Fitting an antibody to a CHCH domain protein

A tryptophan, the only one in the target sequence, sits on a mostly helical surface among oily side chains and a few charged ones. The target is a CHCH domain-containing protein from Protostomia, and the binder is an antibody Fv. All structures and binding effects here are computed estimates, and none has been tested by experiment.

Target: MAAGMKHDRSRKPQYEEEEDPVENMIKKTGCIQLHYAVQDCMGEHQDWRKCQPQVTEFRKCMTENLKKMKPNS

Starting binder: VH: QVQLVQSGAEVKKPGSSVKVSCKASGGSSRYYPISWVRQAPGQGLEYLGEVIIVYGMINYNKKFKGRVTITADKSTSTAYMELSSLRSEDTAVYYCARDGKPAFYPGRDLGYWGQGTMVTVSS VL: DVVMTQSPLSLPVTLGQPASISCRSSQSLVDSDGNTFLNWFQQRPGQSPRRLIYKASNRSSGVPDRFSGSGSGTDFTLKISRVEAEDVGVYYCMQSFDDSITFGQGTKLEIK

Folding the sequences together gives this model.
């Protein structure tokens, strides 16, 4: 991989990460791109304090969309 | 099935440091908060902090003022807790615990516990 | 920090009789969505803690139905309808309303 070791969604590894039930749940919420944005930011900066905008957006999206899915609250 | 396996018991001298590992297997554990909790002999439970392995996100109990360092290795699904400048009052069993729900749910519930790691600090 | 206060700290109980443990928080544990961030744990002698109750009243998988949790806001109760020998141990409440997670002092349940 000439582009580095970040989570590259367009070039998925040969193993089947799509079978991860938690990742699949994130996809069902529609928040998957925000999840990737958090991962990408953390991979670049390795400091969660520099990634607060991405974390905030992701948590907000998940909070709103999990309510619509009626998880056992 | 979810399993948390911790490193073995340690005997340390005052002023040194200790690093305890917690390998979390099963159930997509990298997406769940892994918390560290300690218990001095005959005493109650005390929260130290947490990590969310998939993101490398860490939160500390402010009481420890930088003596605790929590890290994770995503490739091995292992969390680490290091306590520096050890004192005799740090003698305790150190537990890791994983939540029952992924990290993006609010709150923490510590649904699964490791076997504990005894750390003894004596001169 | 949210202070968690348990009572009693020592609870001798006759086999087959009910037991009740109180936990009080220094502030409300209910968020704006109505979630209650109170959990109960059991620690048998020589063992790791085990979660009994989450979100104040939900039993964890494998926990007998003689255990129940109730309460709201700042005042919570763990009840055991009929104490059995295997219930000996220390019981802790825990709040996770904010990022400064705290436990009660523990209640030691003994068979008298």
């Amino acid at each position: 991989m000439a582009a580095g070791m970040k989570h590259d969604r367009s070039r998925k590894p040969q193993y089947e990460e799509e079978e991860d039930p938690v990742e699949n749940m994130i996809k069902k919420t529609g928040c998957i791109q925000l999840h990737y944005a958090v991962q990408d930011c953390m991979g670049e900066h390795q400091d969660w304090r520099k990634c607060q905008p991405q974390v905030t957006e992701f948590r907000k999206c998940m909070t709103e969309n999990l309510k619509k899915m009626k998880p056992n609250s | 099935q979810v399993q948390l396996v911790q490193s073995g018991a340690e005997v340390k001298k005052p002023g040194s440091s200790v690093k305890v590992s917690c390998k979390a297997s099963g159930g997509s554990s990298r997406y769940y908060p892994i918390s560290w909790v300690r218990q001095a002999p005959g005493q109650g439970l005390e929260y130290l902090g947490e990590v969310i392995i998939v993101y490398g996100m860490i939160n500390y109990n402010k009481k420890f003022k930088g003596r605790v360092t929590i890290t994770a290795d995503k490739s091995t699904s292992t969390a680490y807790m290091e306590l520096s400048s050890l004192r005799s009052e740090d003698t305790a069993v150190y537990y890791c615990a994983r939540d029952g729900k992924p990290a993006f749910y609010p709150g923490r519930d510590l649904g699964y516990w490791g076997q504990g790691t005894m750390v003894t600090v004596s001169s | 920090d949210v202070v968690m206060t348990q009572s009693p700290l020592s609870l001798p109980v006759t086999l087959g009789q009910p037991a009740s443990i109180s936990c009080r928080s220094s502030q409300s544990l209910v968020d704006s969505d109505g979630n209650t961030f109170l959990n109960w744990f059991q620690q048998r002698p020589g063992q790791s803690p085990r979660r009994l109750i989450y979100k104040a009243s939900n039993r964890s998988s494998g926990v007998p139905d003689r255990f129940s949790g109730s309460g709201s806001g700042t005042d919570f109760t763990l009840k055991i309808s009929r104490v059995e020998a295997e219930d000996v141990g220390v019981y802790y409440c825990m709040q996770s309303f904010d990022d400064s997670i705290t436990f009660g002092q523990g209640t030691k349940l003994e068979i008298k």

Binder residues carry H: for the heavy chain or L: for the light chain, while target residues have no prefix. Numbering runs sequentially along each chain. Each variant is built on and compared with the baseline, the best design so far.

H:Pro33, in CDR-H1, makes no lasting contact with the target. If the binder carried H:p.Pro33Glu, would its binding get stronger?

Prediction: No, it would weaken. The glutamate only grazes Arg59, and H:Arg108 no longer sits near that like charge. Losing the proline's restraint on the loop may outweigh any electrostatic relief.

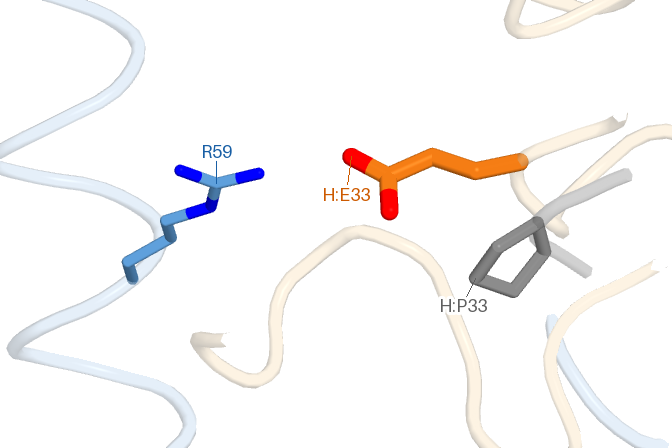
H:p.Pro33Glu near Arg59, with the old side chain gray, the new one orange and the target blue. These views use one predicted model apiece and draw its polar contacts as dashes; the text follows the consensus of the predictions, so the two can differ.

H:Pro102, in CDR-H3, rests against Val22. Is H:p.Pro102Thr positive, negative or null for affinity?

Prediction: Negative, most likely. Threonine still meets Val22, but H:Tyr32 loses its contact there, and H:Arg108 again parts from Arg59. The rigid proline may help position its neighbors.

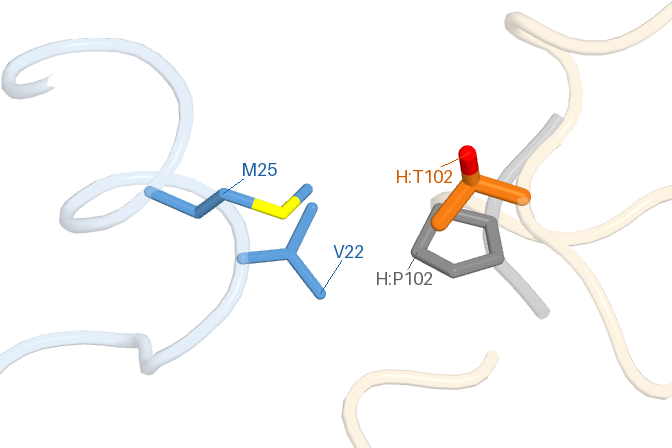
H:p.Pro102Thr with Val22 and Met25.

H:Tyr105, also in CDR-H3, leans on Leu66. What happens to binding with H:p.Tyr105Leu?

Prediction: Binding increases, and this variant becomes the baseline. Leucine touches the same Leu66, so the contacts offer no clear explanation. A smaller hydrophobic side chain may fit more comfortably here.

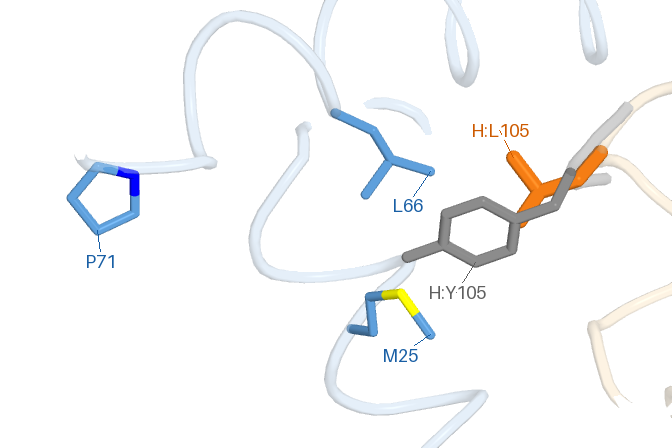
H:p.Tyr105Leu with Met25, Leu66 and Pro71.

H:Ile34 in CDR-H1 has no stable target contact, while H:Ala103 in CDR-H3 just brushes Arg59. Does H:p.Ile34Thr + H:p.Ala103Ile reduce affinity?

Prediction: Yes, affinity seems to decrease. Yet H:Ile103 meets Phe58 and makes a backbone hydrogen bond to Arg59, and H:Phe104 picks up contact with Leu66. These gains leave the drop unexplained, and either replacement could be responsible.

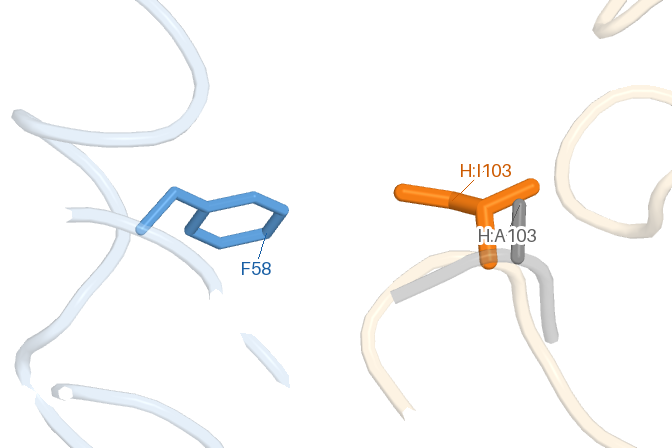
H:p.Ala103Ile beside Phe58.

The baseline still has H:Ala103 at the edge of Arg59's reach. Does the H:p.Ala103Glu variant show enhanced affinity?

Prediction: Yes, enhanced, and the replacement is carried forward. Glutamate forms a salt bridge with Arg59, and H:Phe104 takes over the Leu66 contact from H:Leu105. The new charge pair probably drives the gain, even though the salt bridge from L:Asp33 to Lys67 disappears.

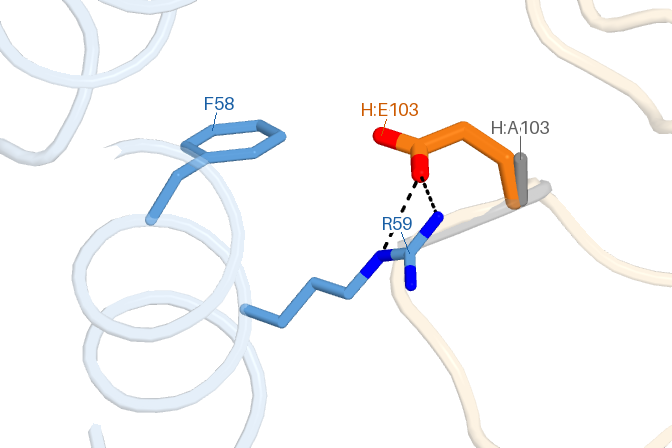
H:p.Ala103Glu with Phe58 and Arg59.

H:Tyr31, in CDR-H1, lies against Asp20, Val22, Glu23, Ile26 and His35. Would H:p.Tyr31Leu make binding stronger?

Prediction: No, it would weaken sharply. No reliable bound arrangement emerges. Tyrosine's broad ring and polar tip plausibly suit this mixed patch in a way leucine cannot.

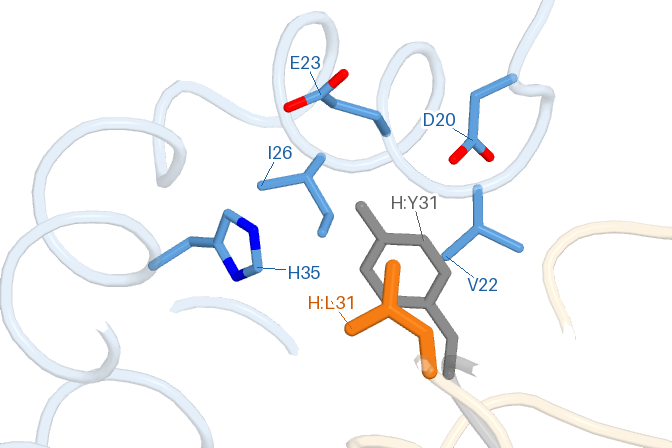
H:p.Tyr31Leu with Asp20, Val22, Glu23, Ile26 and His35.

H:Pro33 still lacks a steady target contact in the present baseline. How does H:p.Pro33Glu rate for affinity here: positive, negative or null?

Prediction: Strongly negative, most likely. This time the binder cannot be placed with confidence. A loss in both backgrounds suggests that the proline supports the loop's shape, or that a charge is poorly tolerated here.

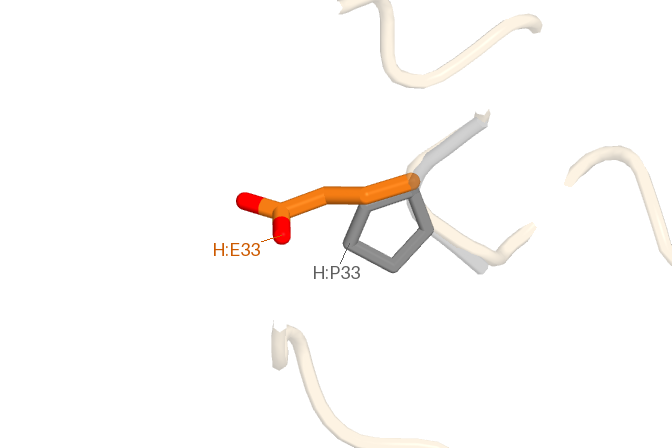
H:p.Pro33Glu laid onto the earlier design's pose, with no target residue close enough to draw.

H:Met57, in CDR-H2, nestles against Met42, Trp48 and Val55. What does H:p.Met57Ile do to binding?

Prediction: Binding decreases. Isoleucine keeps the same partners, but neighboring H:Ile58 trades its backbone hydrogen bond to Trp48 for simple packing, and H:Tyr31 loses Glu23. H:Tyr55 reaches Phe58 and L:Asp33 regains Lys67, apparently without compensating. Branching close to the backbone may disturb a fit that flexible methionine allows.

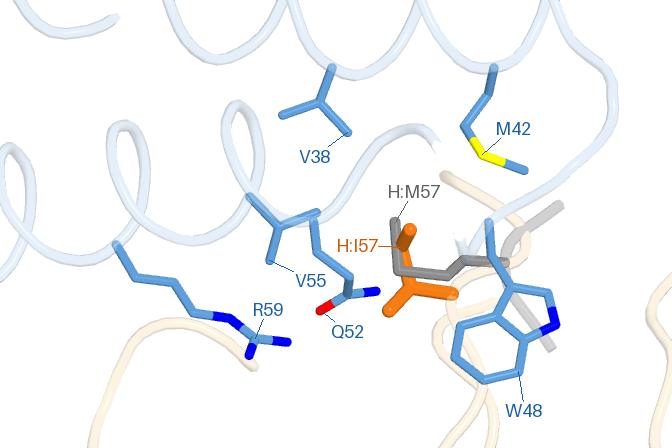
H:p.Met57Ile with nearby residues including Met42, Trp48 and Val55.

H:Phe104, in CDR-H3, sits among Val22, Met25, Ile26, Phe58, Arg59, Met62 and Leu66, while H:Leu105 skims Thr63 and Leu66. Does H:p.Phe104Trp + H:p.Leu105Tyr reduce affinity?

Prediction: No, affinity seems to increase, and both replacements enter the baseline. Tryptophan keeps the same partners, and the restored tyrosine only brushes Leu66. H:Tyr31 loses Glu23, while H:Tyr32 and H:Pro102 ease away from Val22. The larger ring may fill this mostly hydrophobic pocket better, though its effect cannot be separated from the tyrosine's.

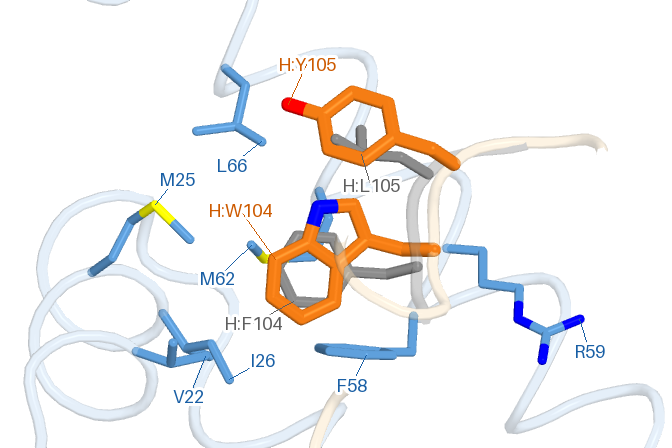
H:p.Phe104Trp + H:p.Leu105Tyr with Val22, Met25, Ile26, Phe58, Arg59, Met62 and Leu66.

H:Tyr55, in CDR-H2, hydrogen-bonds to His35 and lies along His35, Val38 and Gln39. Does H:p.Tyr55Phe enhance affinity over the baseline?

Prediction: No, it is comparable, and tyrosine stays. Phenylalanine gives up the hydrogen bond but keeps the packing and adds Phe58, while H:Val54 settles against His35. The hydroxyl may matter little, or the extra packing may offset its loss.

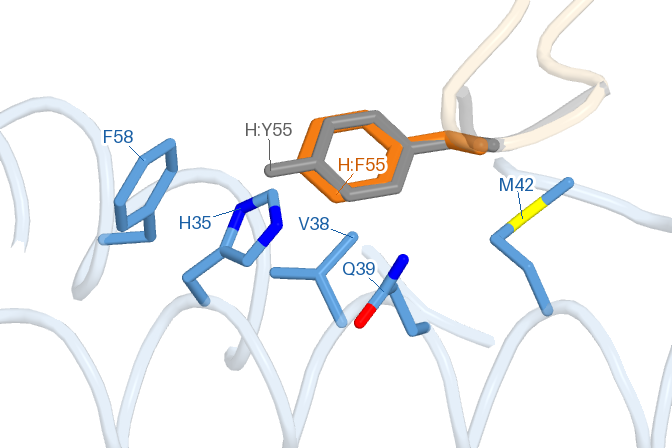
H:p.Tyr55Phe with His35, Val38, Gln39, Met42 and Phe58.

H:Tyr32 in CDR-H1 now grazes Val22, and H:Val54 in CDR-H2 lightly touches His35 and Gln39. If the binder carried H:p.Tyr32Arg + H:p.Val54Asn, would it bind more strongly?

Prediction: No, it would bind far more weakly. The modeled complex is too uncertain to read contacts from. Either of the more polar side chains could be unsettling its loop.

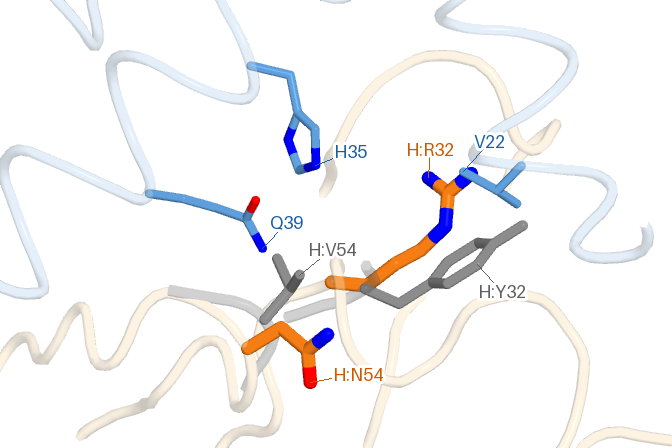
H:p.Tyr32Arg + H:p.Val54Asn laid onto the earlier design's pose, with Val22, His35 and Gln39.

H:Ile58, in CDR-H2, hydrogen-bonds to Trp48 through its backbone. Is H:p.Ile58Val positive, negative or null for affinity?

Prediction: Null, most likely, so the baseline is unchanged. Valine retains only a glancing contact with Trp48, which suggests that the hydrogen bond alone contributes little.

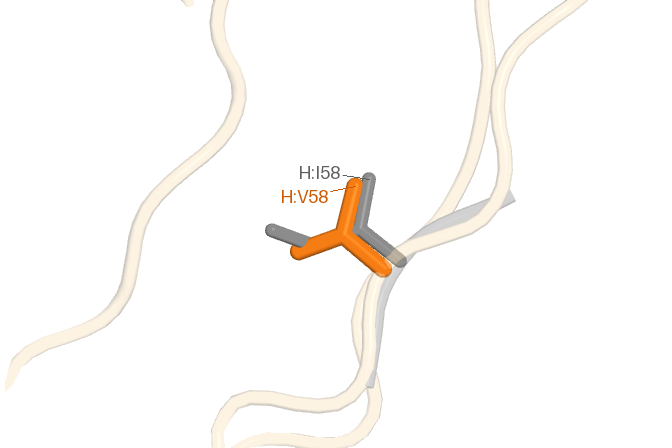
H:p.Ile58Val, with no target residue near enough to draw.

H:Tyr105 makes only a faint contact with Leu66. What happens to binding with H:p.Tyr105Phe?

Prediction: Binding stays put, and tyrosine is retained. Phenylalanine touches Leu66 just as lightly, so the hydroxyl appears dispensable.

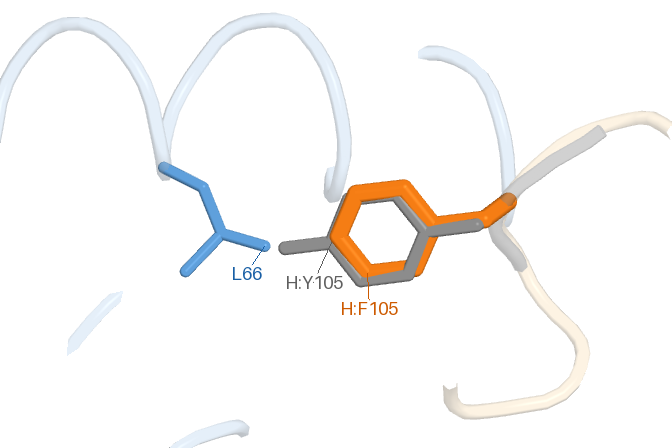
H:p.Tyr105Phe beside Leu66.

H:Arg30, in CDR-H1, forms a salt bridge with Asp20 on a target loop. Does H:p.Arg30Lys reduce affinity?

Prediction: No, affinity seems steady, and the baseline keeps arginine. Lysine scarcely reaches Asp20. A nearby positive charge may be enough, or this bridge may be worth little.

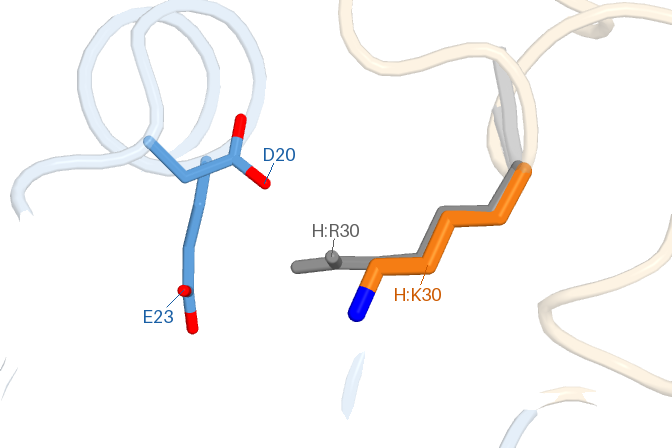
H:p.Arg30Lys with Asp20 and Glu23.

H:Val54 sits just within reach of His35 and Gln39. Does the H:p.Val54Leu variant show enhanced affinity?

Prediction: No, greatly diminished. Leucine only grazes His35, H:Tyr31 comes off Ile26 and His35, and H:Tyr55 loses its hydrogen bond. New links from H:Tyr31 to Asp20, H:Tyr105 to Leu66 and L:Asp33 to Lys67 do not make up the difference. The longer side chain probably crowds its neighbors around His35.

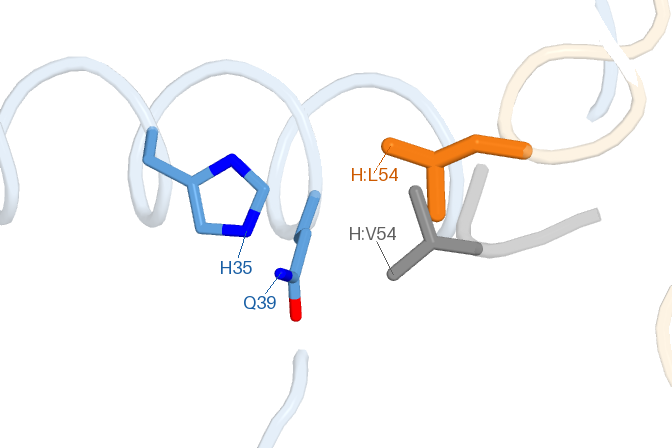
H:p.Val54Leu with His35 and Gln39.

H:Glu103 holds the salt bridge to Arg59. Would binding get stronger with H:p.Glu103Lys?

Prediction: No, it would weaken greatly. Lysine finds no lasting target contact, and its positive charge is probably repelled by Arg59. The predicted advantage of glutamate over both alanine and lysine points to charge pairing at this position.

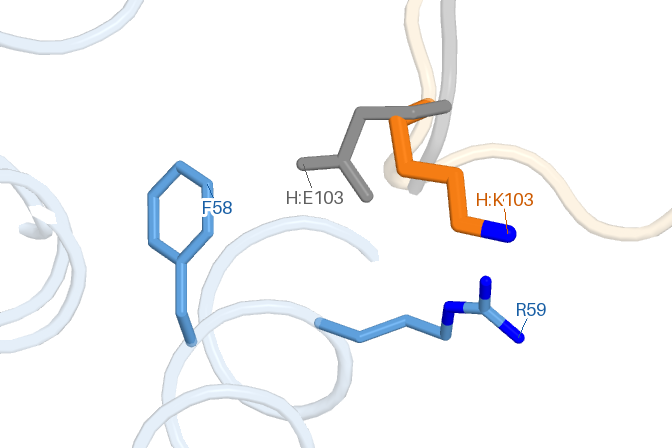
H:p.Glu103Lys with Phe58 and Arg59.

H:Val54 borders His35 and Gln39, while H:Trp104 occupies the pocket that includes Met25, Phe58 and Met62. Is H:p.Val54Gln + H:p.Trp104Ile positive, negative or null for affinity?

Prediction: Strongly negative, most likely. There is no trustworthy complex to inspect. Isoleucine may underfill the pocket, but H:Val54 is sensitive on its own, so either replacement could account for the loss.

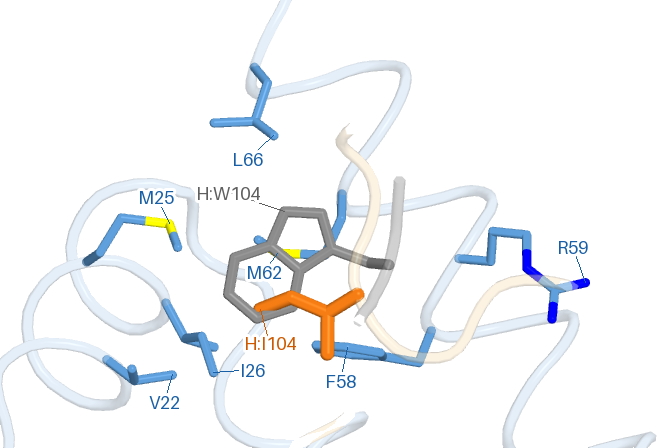
H:p.Trp104Ile with Val22, Met25, Ile26, Phe58, Arg59, Met62 and Leu66.

H:Tyr31 covers Val22, Ile26 and His35, and H:Trp104 also reaches Val22 and Ile26 from its pocket. What happens to binding with H:p.Tyr31Arg + H:p.Trp104Glu?

Prediction: Binding decreases steeply, and the binder's placement becomes uncertain. Burying charges against oily surfaces is usually costly and is a likely cause, although this variant cannot apportion the loss.

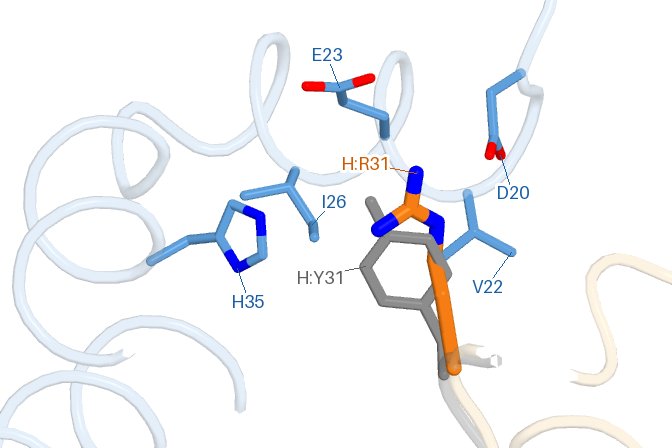
H:p.Tyr31Arg laid onto the earlier design's pose, with Asp20, Val22, Glu23, Ile26 and His35.

The best design overall differs from the start by H:p.Ala103Glu + H:p.Phe104Trp, with H:Tyr105 back in place after its spell as leucine. Its interface is modeled with confidence, and it is predicted to bind far better than the starting design.

Final binder: VH: QVQLVQSGAEVKKPGSSVKVSCKASGGSSRYYPISWVRQAPGQGLEYLGEVIIVYGMINYNKKFKGRVTITADKSTSTAYMELSSLRSEDTAVYYCARDGKPEWYPGRDLGYWGQGTMVTVSS VL: DVVMTQSPLSLPVTLGQPASISCRSSQSLVDSDGNTFLNWFQQRPGQSPRRLIYKASNRSSGVPDRFSGSGSGTDFTLKISRVEAEDVGVYYCMQSFDDSITFGQGTKLEIK

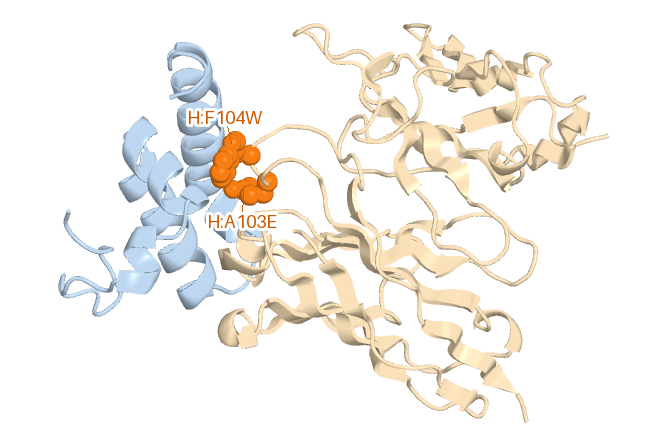
The whole final complex, with the target pale blue, the binder pale orange and the side chains that differ from the start as orange spheres.

What does this target want from a binder? The predictions favor an interface carried by the heavy chain, with an acidic H:Glu103 facing Arg59 and a large aromatic, H:Trp104, in the pocket lined by Val22, Met25, Ile26, Phe58, Met62 and Leu66. They also favor the ring of H:Tyr31 across Val22, Ile26 and His35, either tyrosine or phenylalanine at H:55 along His35, Val38 and Gln39, and flexible H:Met57 against Met42 and Trp48.

There is more latitude elsewhere. H:30 accepts arginine or lysine, and H:58 isoleucine or valine. At H:105, leucine is preferred to tyrosine in the starting background, while tyrosine and phenylalanine fare alike beside H:Trp104.

The predictions argue against a positive charge at H:103 and against smaller or charged side chains at H:31 and H:104, though the evidence for H:104, and for a charge at H:31, comes only from paired replacements. They also favor keeping H:Pro33, H:Pro102 and compact H:Val54, which touch the target lightly or not at all but appear to hold the contacting residues in place.